# Mutational analysis of a nanobody designed against an SMI1/KNR4 family protein

The target was an SMI1/KNR4 family protein from Gammaproteobacteria.

Target sequence: MSIEKEAREFKEKTGIELPVSLVELYKEKGNGGFGPDCGMLGIITGHKTDLDDSILSLYQSFCSGDPDDPNWVWPKELVPFIHVGCAIHYCIDSTSSASSVIEFDPTDYASEVGPKDHFREVCPSFMEWVASNV

Starting nanobody, numbered sequentially along the chain: QVQLVESGGGLVQAGGSLRLSCAASGSISGAIFMGWYRQAPGKQRELVAAIIGGRVLYYADSVKGRFTLSRDNAKNTVYLQMNSLKPEDTAVYYCNVKLSGKYWGQGTQVTVSS

Structure prediction before any mutation:
């Protein structure tokens, strides 16, 4: 399945359009497996985490959360694309014009429940992050 | 307030198994993170395994394939099944739950003899 077809399927299943910058990078480099740390994840197929997650399956898992946890609310614009170690993930903000890179650190604590207090911007632009890390 | 009580540690021969339990005194619904850390003498504490958003999403490389993290929501309990134990697994194991606050247990000693 081509990168373009996987990006369309991602949108069909999630309602989220993957940023053009991510899609174009994947068309150039392949469906994940490149980049730092454990490697960029494949969109649907391609490179997976050790626990068999792609971008799609991880996004769906975060959006679904735990049915016994009504306080888990995943920001729908944040699409995880790489596991950077110690359960920390980087996400691309699918709605920002530069597609900011946002860290999700579930091990860090804030004063409020839910995942919203576990995010920080690590780079204002996905392409800038790629230039420095890929 | 939530109190966490670890149990199931002890002395075991290499190749053996232990199951650690972390029982919470109240509801752990809403937890962002449930996991186990370990700390050996003279070493920094390390994350061993974690449940994030209700799903196991992390195992340390040193324990993959040997340790299994699970939880029982009805019992507010998190388990760490440790198989094929090695002397290098010797450590104090700490349960950690992150809700509105960080909650830690007292730790349970695991000693693996050669």
């Amino acid at each position: 399945m081509s990168i373009e077809k996987e990006a369309r399927e991602f949108k069909e299943k999630t309602g989220i359009e993957l940023p053009v910058s991510l899609v174009e990078l994947y068309k150039e480099k392949g469906n994940g497996g490149f980049g730092p740390d454990c490697g960029m994840l494949g969109i649907i197929t391609g490179h997976k985490t050790d626990l068999d997650d792609s971008i799609l399956s991880l996004y769906q898992s975060f959006c679904s959360g735990d049915p016994d946890d009504p306080n888990w609310v995943w920001p729908k614009e944040l699409v995880p694309f790489i596991h950077v170690g110690c359960a920390i993930h980087y996400c691309i903000d699918s709605t920002s014009s530069a597609s900011s890179v946002i860290e999700f650190d579930p091990t860090d604590y804030a004063s409020e429940v839910g995942p919203k207090d576990h995010f920080r911007e690590v780079c204002p632009s996905f392409m800038e992050w790629v230039a420095s890390n890929v | 307030q939530v109190q966490l009580v670890e149990s199931g540690g002890g002395l075991v021969q290499a190749g053996g198994s232990l199951r650690l339990s972390c029982a919470a005194s109240g509801s752990i619904s809403g937890a962002i993170f449930m996991g186990w850390y370990r700390q050996a003498p003279g070493k920094q504490r390390e994350l061993v395994a974690a449940i994030i958003g209700g799903r196991v999403l992390y195992y340390a490389d040193s324990v993959k394939g040997r340790f299994t993290l699970s939880r029982d929501n009805a019992k507010n309990t998190v388990y760490l099944q440790m198989n094929s134990l090695k002397p290098e697994d010797t450590a104090v194991y700490y349960c950690n739950v992150k809700l509105s606050g960080k909650y830690w247990g007292q730790g349970t000693q695991v000693t693996v003899s050669s």

None of these binders was made or assayed; all structures and binding effects are predictions.

## 1. S29T, F33L, Y59E and S100G

The S29T/F33L/Y59E/S100G variant had a higher predicted affinity than the starting design and became the running best. In CDR1, Thr29 rested against target Asp68, whose backbone the serine had hydrogen-bonded. Leu33 covered target Pro106 and Thr107 as phenylalanine had, suggesting that this patch did not require an aromatic ring. Glu59 in CDR2 retained little of the tyrosine's contact with target Leu51, while Gly100 in CDR3 skimmed the target loop from Tyr109 to Val113. No single mutation could be credited with the gain.

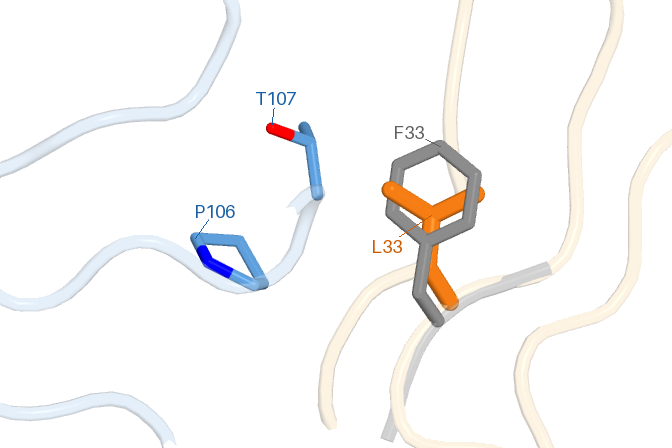
F33L beside target Pro106 and Thr107, with the old side chain in gray, the new one in orange and target residues in blue. These views use one predicted model apiece and draw its polar contacts as dashes; the text counts only contacts that most of the models share.

## 2. I32T, G54H, Y58W and G101F

Following I32T, G54H, Y58W and G101F, the target was predicted to be bound far worse than by the running best. No reliable binding geometry emerged. Binder Ile32 had occupied a largely hydrophobic site formed by target Trp72, Phe104, Pro106, Pro115 and His118, which the smaller, polar threonine probably suited poorly. Added bulk at the other mutated positions may also have interfered.

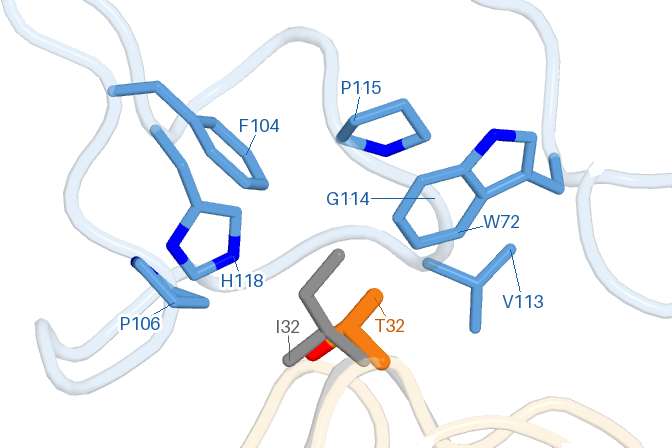
I32T laid onto the earlier design's pose, among target Trp72, Phe104, Pro106, Pro115 and His118.

## 3. K98N

The computed effect of K98N on binding was strongly positive, and the mutation was carried forward. Lys98 in CDR3 had simply lain against target Thr107, whereas Asn98 hydrogen-bonded to the backbone of target Pro106 and Thr107. The gain belonged to this mutation alone, plausibly because a short, neutral amide matched the exposed peptide groups better than a long, flexible cation.

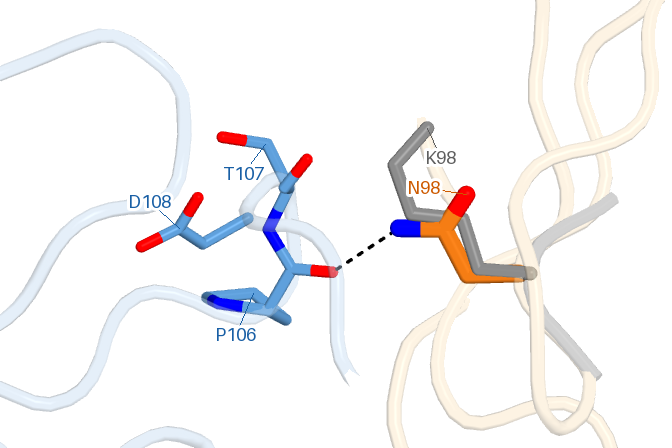
K98N beside target Pro106, Thr107 and Asp108.

## 4. Y58A

The prediction for Y58A was highly unfavorable to binding relative to the running best. Tyr58 in CDR2 had spanned target His83, Cys86 and Ala87, and with alanine in its place the nanobody could not be positioned with confidence. A methyl group cannot cover the area of an aromatic ring, so the tyrosine appeared to be an anchor.

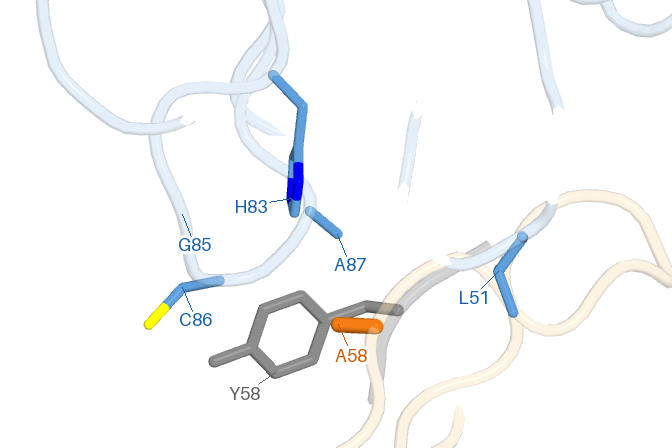
Y58A near target His83, Cys86 and Ala87.

## 5. M34T and L99K

Engineered into the running best, M34T and L99K tightened predicted binding, and both were kept. Leu99 in CDR3 had only grazed target Val113, whereas Lys99 packed against it, as lysine's long aliphatic stem allows. Binder residue 34 made no persistent target contact before or after, so any contribution from it was probably indirect.

Elsewhere, binder Thr29 reached target Asp69, the binder's Gly30 backbone replaced that of Gly53 in bonding to target Asp66, and binder Ile52 exchanged target Trp72 for Phe62. Binder Asn98 lost its bond to target Thr107. The shares of the two mutations were not separable.

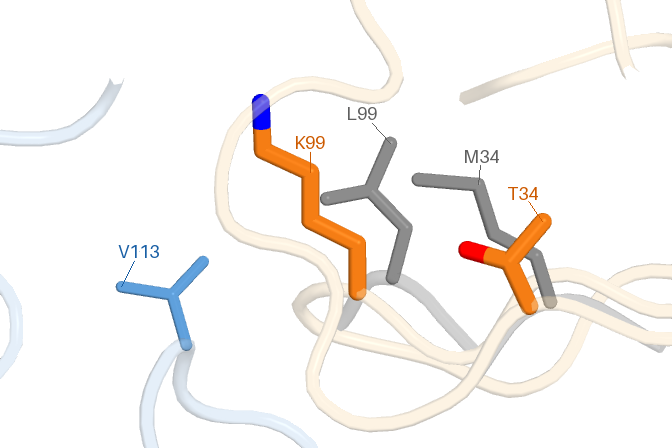
L99K and M34T, shown with target Val113.

## 6. G30R, I32P, G53V and G100S

The modelled affinity of the G30R/I32P/G53V/G100S variant was far below that of the running best. Binder Arg30, Val53 and Ser100 made contacts with target Gly65, Trp72 and Glu112, respectively. Binder Pro32, however, met only target Trp72 and Tyr109, abandoning the rest of the isoleucine's site. That loss may have outweighed the additions.

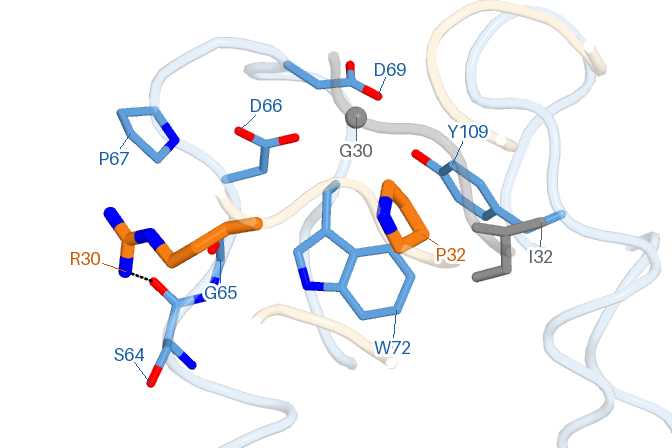
I32P and G30R with target Gly65, Asp66, Pro67, Trp72 and Tyr109.

## 7. I52L, L57M, E59S and N98I

After I52L, L57M, E59S and N98I, the nanobody was expected to bind much less well than the running best. The complex could not be modelled reliably. Isoleucine lacks the amide with which binder Asn98 had presumably bonded to the backbone of target Pro106. In CDR2, even conservative replacements may have disturbed the fit of Ile52 and Leu57 around target Phe62.

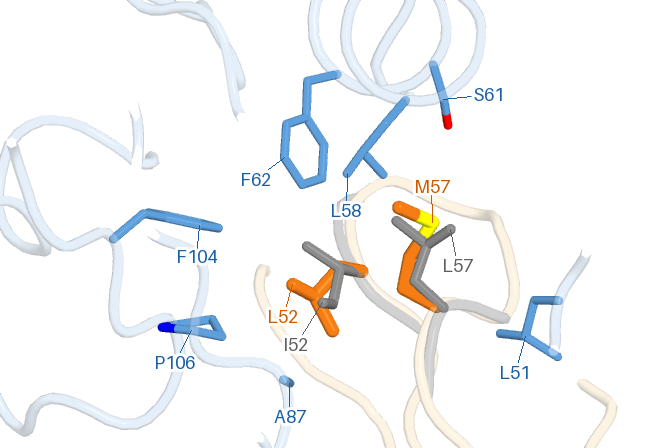
I52L and L57M near target Leu58, Phe62, Phe104 and Pro106.

## 8. T29K, I32F, Y58E and K102N

Together, T29K, I32F, Y58E and K102N had a strongly negative effect on predicted binding. No dependable pose was obtained. Removal of the binder's Tyr58 ring was a likely contributor, given the result for Y58A. Phenylalanine may also have been too large for the site of binder Ile32, and asparagine too short to reproduce the contacts of binder Lys102 with target Thr107 and Tyr109.

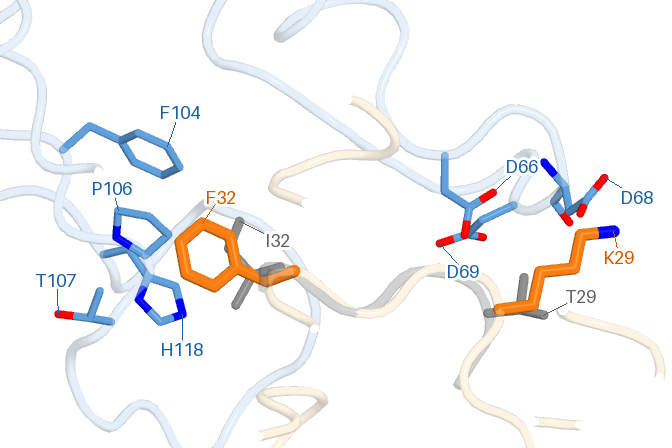
I32F and T29K superimposed on the earlier design's pose, with target Asp68, Asp69, Phe104, Pro106 and His118.

## 9. A31L, I32Y, R55N and N98F

For A31L, I32Y, R55N and N98F, the computed change in binding was very unfavorable. The binding mode was uncertain, leaving only the former contacts as a guide. R55N removed the charge behind a salt bridge to target Asp53, N98F removed a beneficial amide, and I32Y put a large phenol where a compact aliphatic group had fitted. Binder Ala31 had only brushed target Trp72.

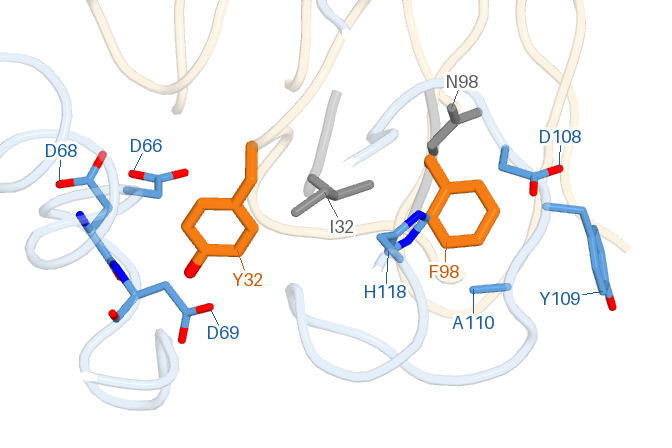
I32Y and N98F laid onto the earlier design's pose, with target Asp66, Asp108, Tyr109 and His118.

## 10. T29S and G101D

Introduced into the running best, T29S and G101D greatly loosened modelled binding. Lacking the threonine methyl, binder Ser29 no longer packed against target Asp68 and Asp69. Binder Asp101 hydrogen-bonded to target Tyr109 but gave up the glycine's backbone bond with target Ala110. Binder Lys99 also left target Val113, suggesting that CDR3 had shifted, perhaps because a carboxylate was poorly accommodated beside this acidic loop.

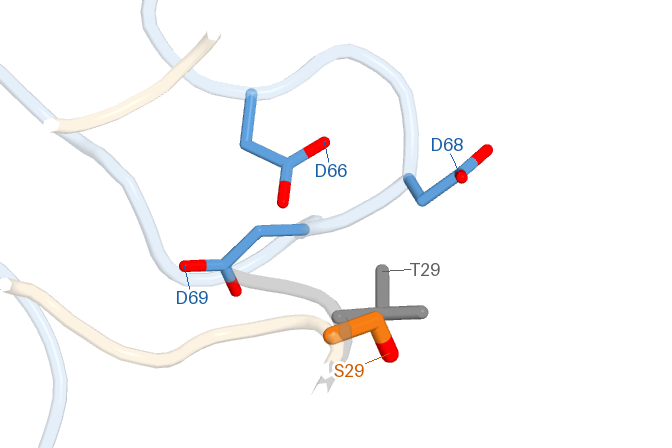
T29S beside target Asp66, Asp68 and Asp69.

## 11. G53L and G100S

The G53L/G100S variant had a much lower predicted affinity than the running best. Where Gly53 in CDR2 had made only glancing contact, leucine engaged target Phe62, Gly65 and Trp72 and formed a backbone bond with target Asp66. Binder Ser100 bonded to target Tyr109. In exchange, binder Ile32 lost target Pro115, binder Ile52 lost target Phe62, and binder Gly54 lost its backbone bond with target Gly65. The leucine seemed to gain its contacts at its neighbors' expense.

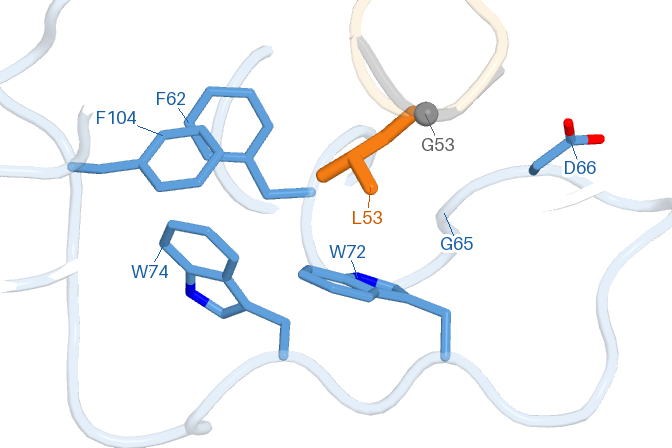
G53L among target Phe62, Gly65, Asp66 and Trp72.

## 12. L33Q

Following L33Q, the target was expected to be held far more weakly than by the running best. Binder Leu33 had sat against target Pro106 and Thr107, which glutamine scarcely touched. The contacts of binder Gly30 with target Asp66 and binder Ile52 with target Phe62 also disappeared. Since phenylalanine and leucine had both packed here, the patch appeared to prefer a nonpolar partner.

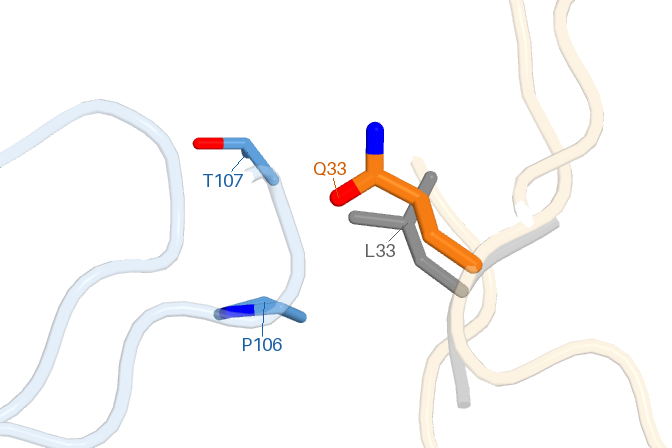
L33Q beside target Pro106 and Thr107.

## 13. I52M and G53Q

The modelled effect of I52M and G53Q on binding was sharply negative. Binder Met52 retained target Phe62 and Phe104 but not Pro106, while binder Gln53 lay against target Trp72 and bonded to the backbone of target Gly65. As in the variant with leucine at 53, binder Gly54 lost its bond to target Gly65 and binder Ile32 lost target Pro115, again suggesting crowding.

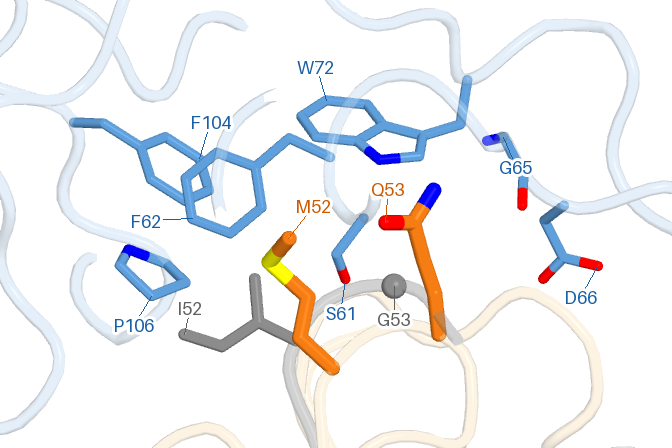
I52M and G53Q with target Phe62, Gly65, Trp72, Phe104 and Pro106.

## 14. G53F and K99H

The prediction for G53F with K99H was markedly unfavorable, with binding far below the running best. Binder Phe53 nestled among target Phe62, Gly65, Trp72, Trp74 and Phe104, yet the same neighboring contacts were lost as in variant 11. Binder His99 also surrendered the lysine's packing against target Val113. Extensive aromatic contact apparently could not offset these losses.

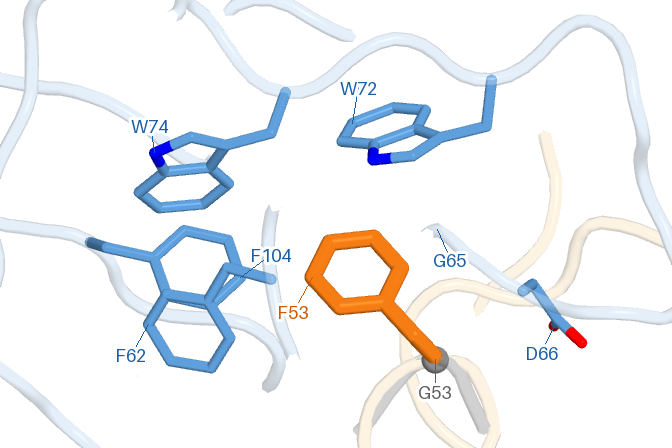
G53F among target Phe62, Gly65, Trp72, Trp74 and Phe104.

## 15. T29D and V56F

Built into the running best, T29D and V56F severely weakened predicted binding. No trustworthy arrangement of the complex resulted. Binder Asp29 would have brought a negative charge next to target Asp68 and Asp69, making repulsion a plausible cause. Binder Val56 had made only marginal contact with target Leu51, and whether a phenyl ring could fit there remained unresolved.

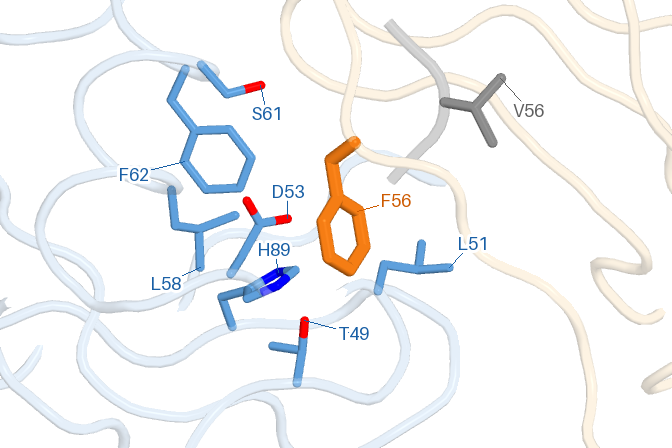
V56F near target Leu51, Asp53, Leu58 and Phe62.

## 16. G30R, L57Y, K99M and G100L

The computed affinity of the G30R/L57Y/K99M/G100L variant was far lower than that of the running best. Binder Tyr57 lost the leucine's packing against Leu58 and Phe62 on a target helix, possibly because of its size. In CDR3, neither Met99 nor Leu100 stayed in contact with the target. Binder Arg30 touched target Asp69 in place of the glycine's backbone bond to target Asp66. The disruption thus involved every CDR.

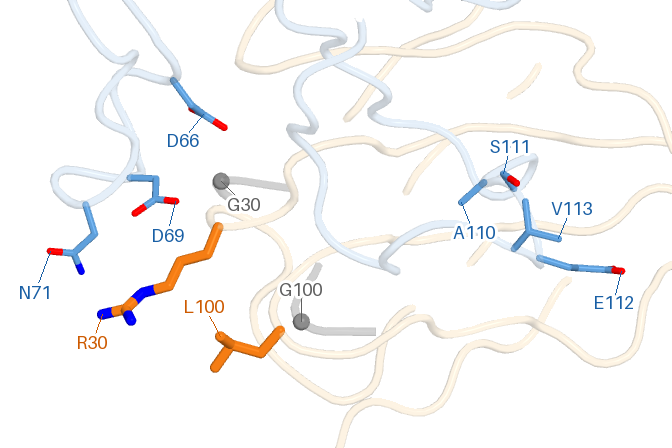
G30R and G100L with target Asp66, Asp69 and Ala110 to Val113.

## 17. I32D and G101N

With I32D and G101N, the target was predicted to be bound much more poorly than by the running best. Binder Asp32 hydrogen-bonded to target His118 and the backbone of target Gly114, but left target Trp72, Phe104, Pro106 and Pro115. These bonds probably did not repay the lost packing and the cost of desolvating a charge. Binder Asn101, like aspartate before it, lacked the backbone bond with target Ala110.

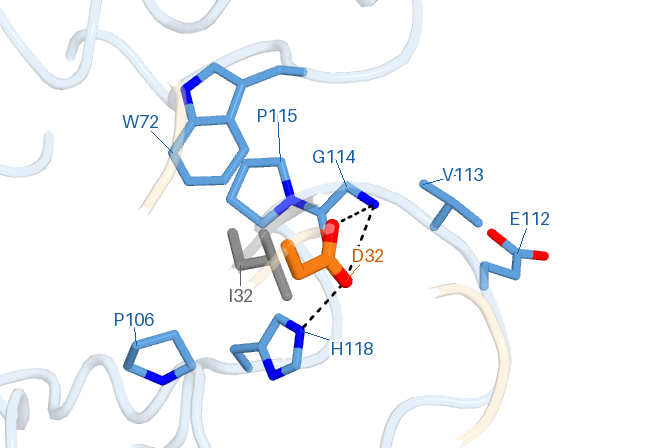
I32D among target Trp72, Pro106, Gly114, Pro115 and His118.

## The best design and the target's preferences

Variant 5 was the best overall. It carried S29T, F33L, M34T, Y59E, K98N, L99K and S100G, had a confidently modelled interface, and was predicted to bind far better than the starting nanobody.

Final sequence: QVQLVESGGGLVQAGGSLRLSCAASGSITGAILTGWYRQAPGKQRELVAAIIGGRVLYEADSVKGRFTLSRDNAKNTVYLQMNSLKPEDTAVYYCNVNKGGKYWGQGTQVTVSS

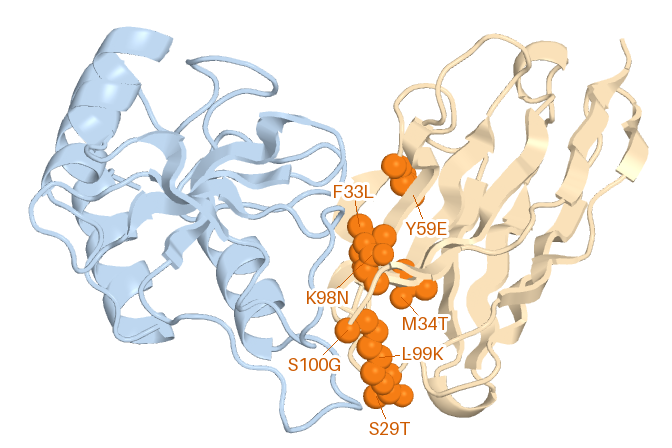
The final complex, with the target in pale blue, the binder in pale orange and side chains that differ from the start as orange spheres.

The predictions favored a core of medium-sized aliphatic side chains on the binder: Ile32 in the site lined by target Trp72 and Phe104, Leu33 over target Pro106 and Thr107, and Ile52 and Leu57 around target Phe62. They also favored the binder's Tyr58 ring against target His83, Cys86 and Ala87, and its short Asn98 amide at the backbone of target Pro106. Only positions 33, 58 and 98 were examined by single mutations, so the other preferences were less certain.

Around this core, the best model paired binder Arg55, Lys64 and Arg71 with target Asp53, Asp50 and Asp66, respectively. It placed binder Thr29 against target Asp68 and Asp69, and binder Lys99 against target Val113. Glycine was favored at binder positions 30, 53, 54, 100 and 101, where the main chain ran close to target loops.

The predictions argued against enlarging those glycines, placing polar or aromatic residues at binder position 32 or a polar one at 33, removing the ring at 58, and adding negative charge beside the target's acidic loops. New contacts alone were a poor guide, since several variants gained them while losing established ones and were predicted to bind far worse.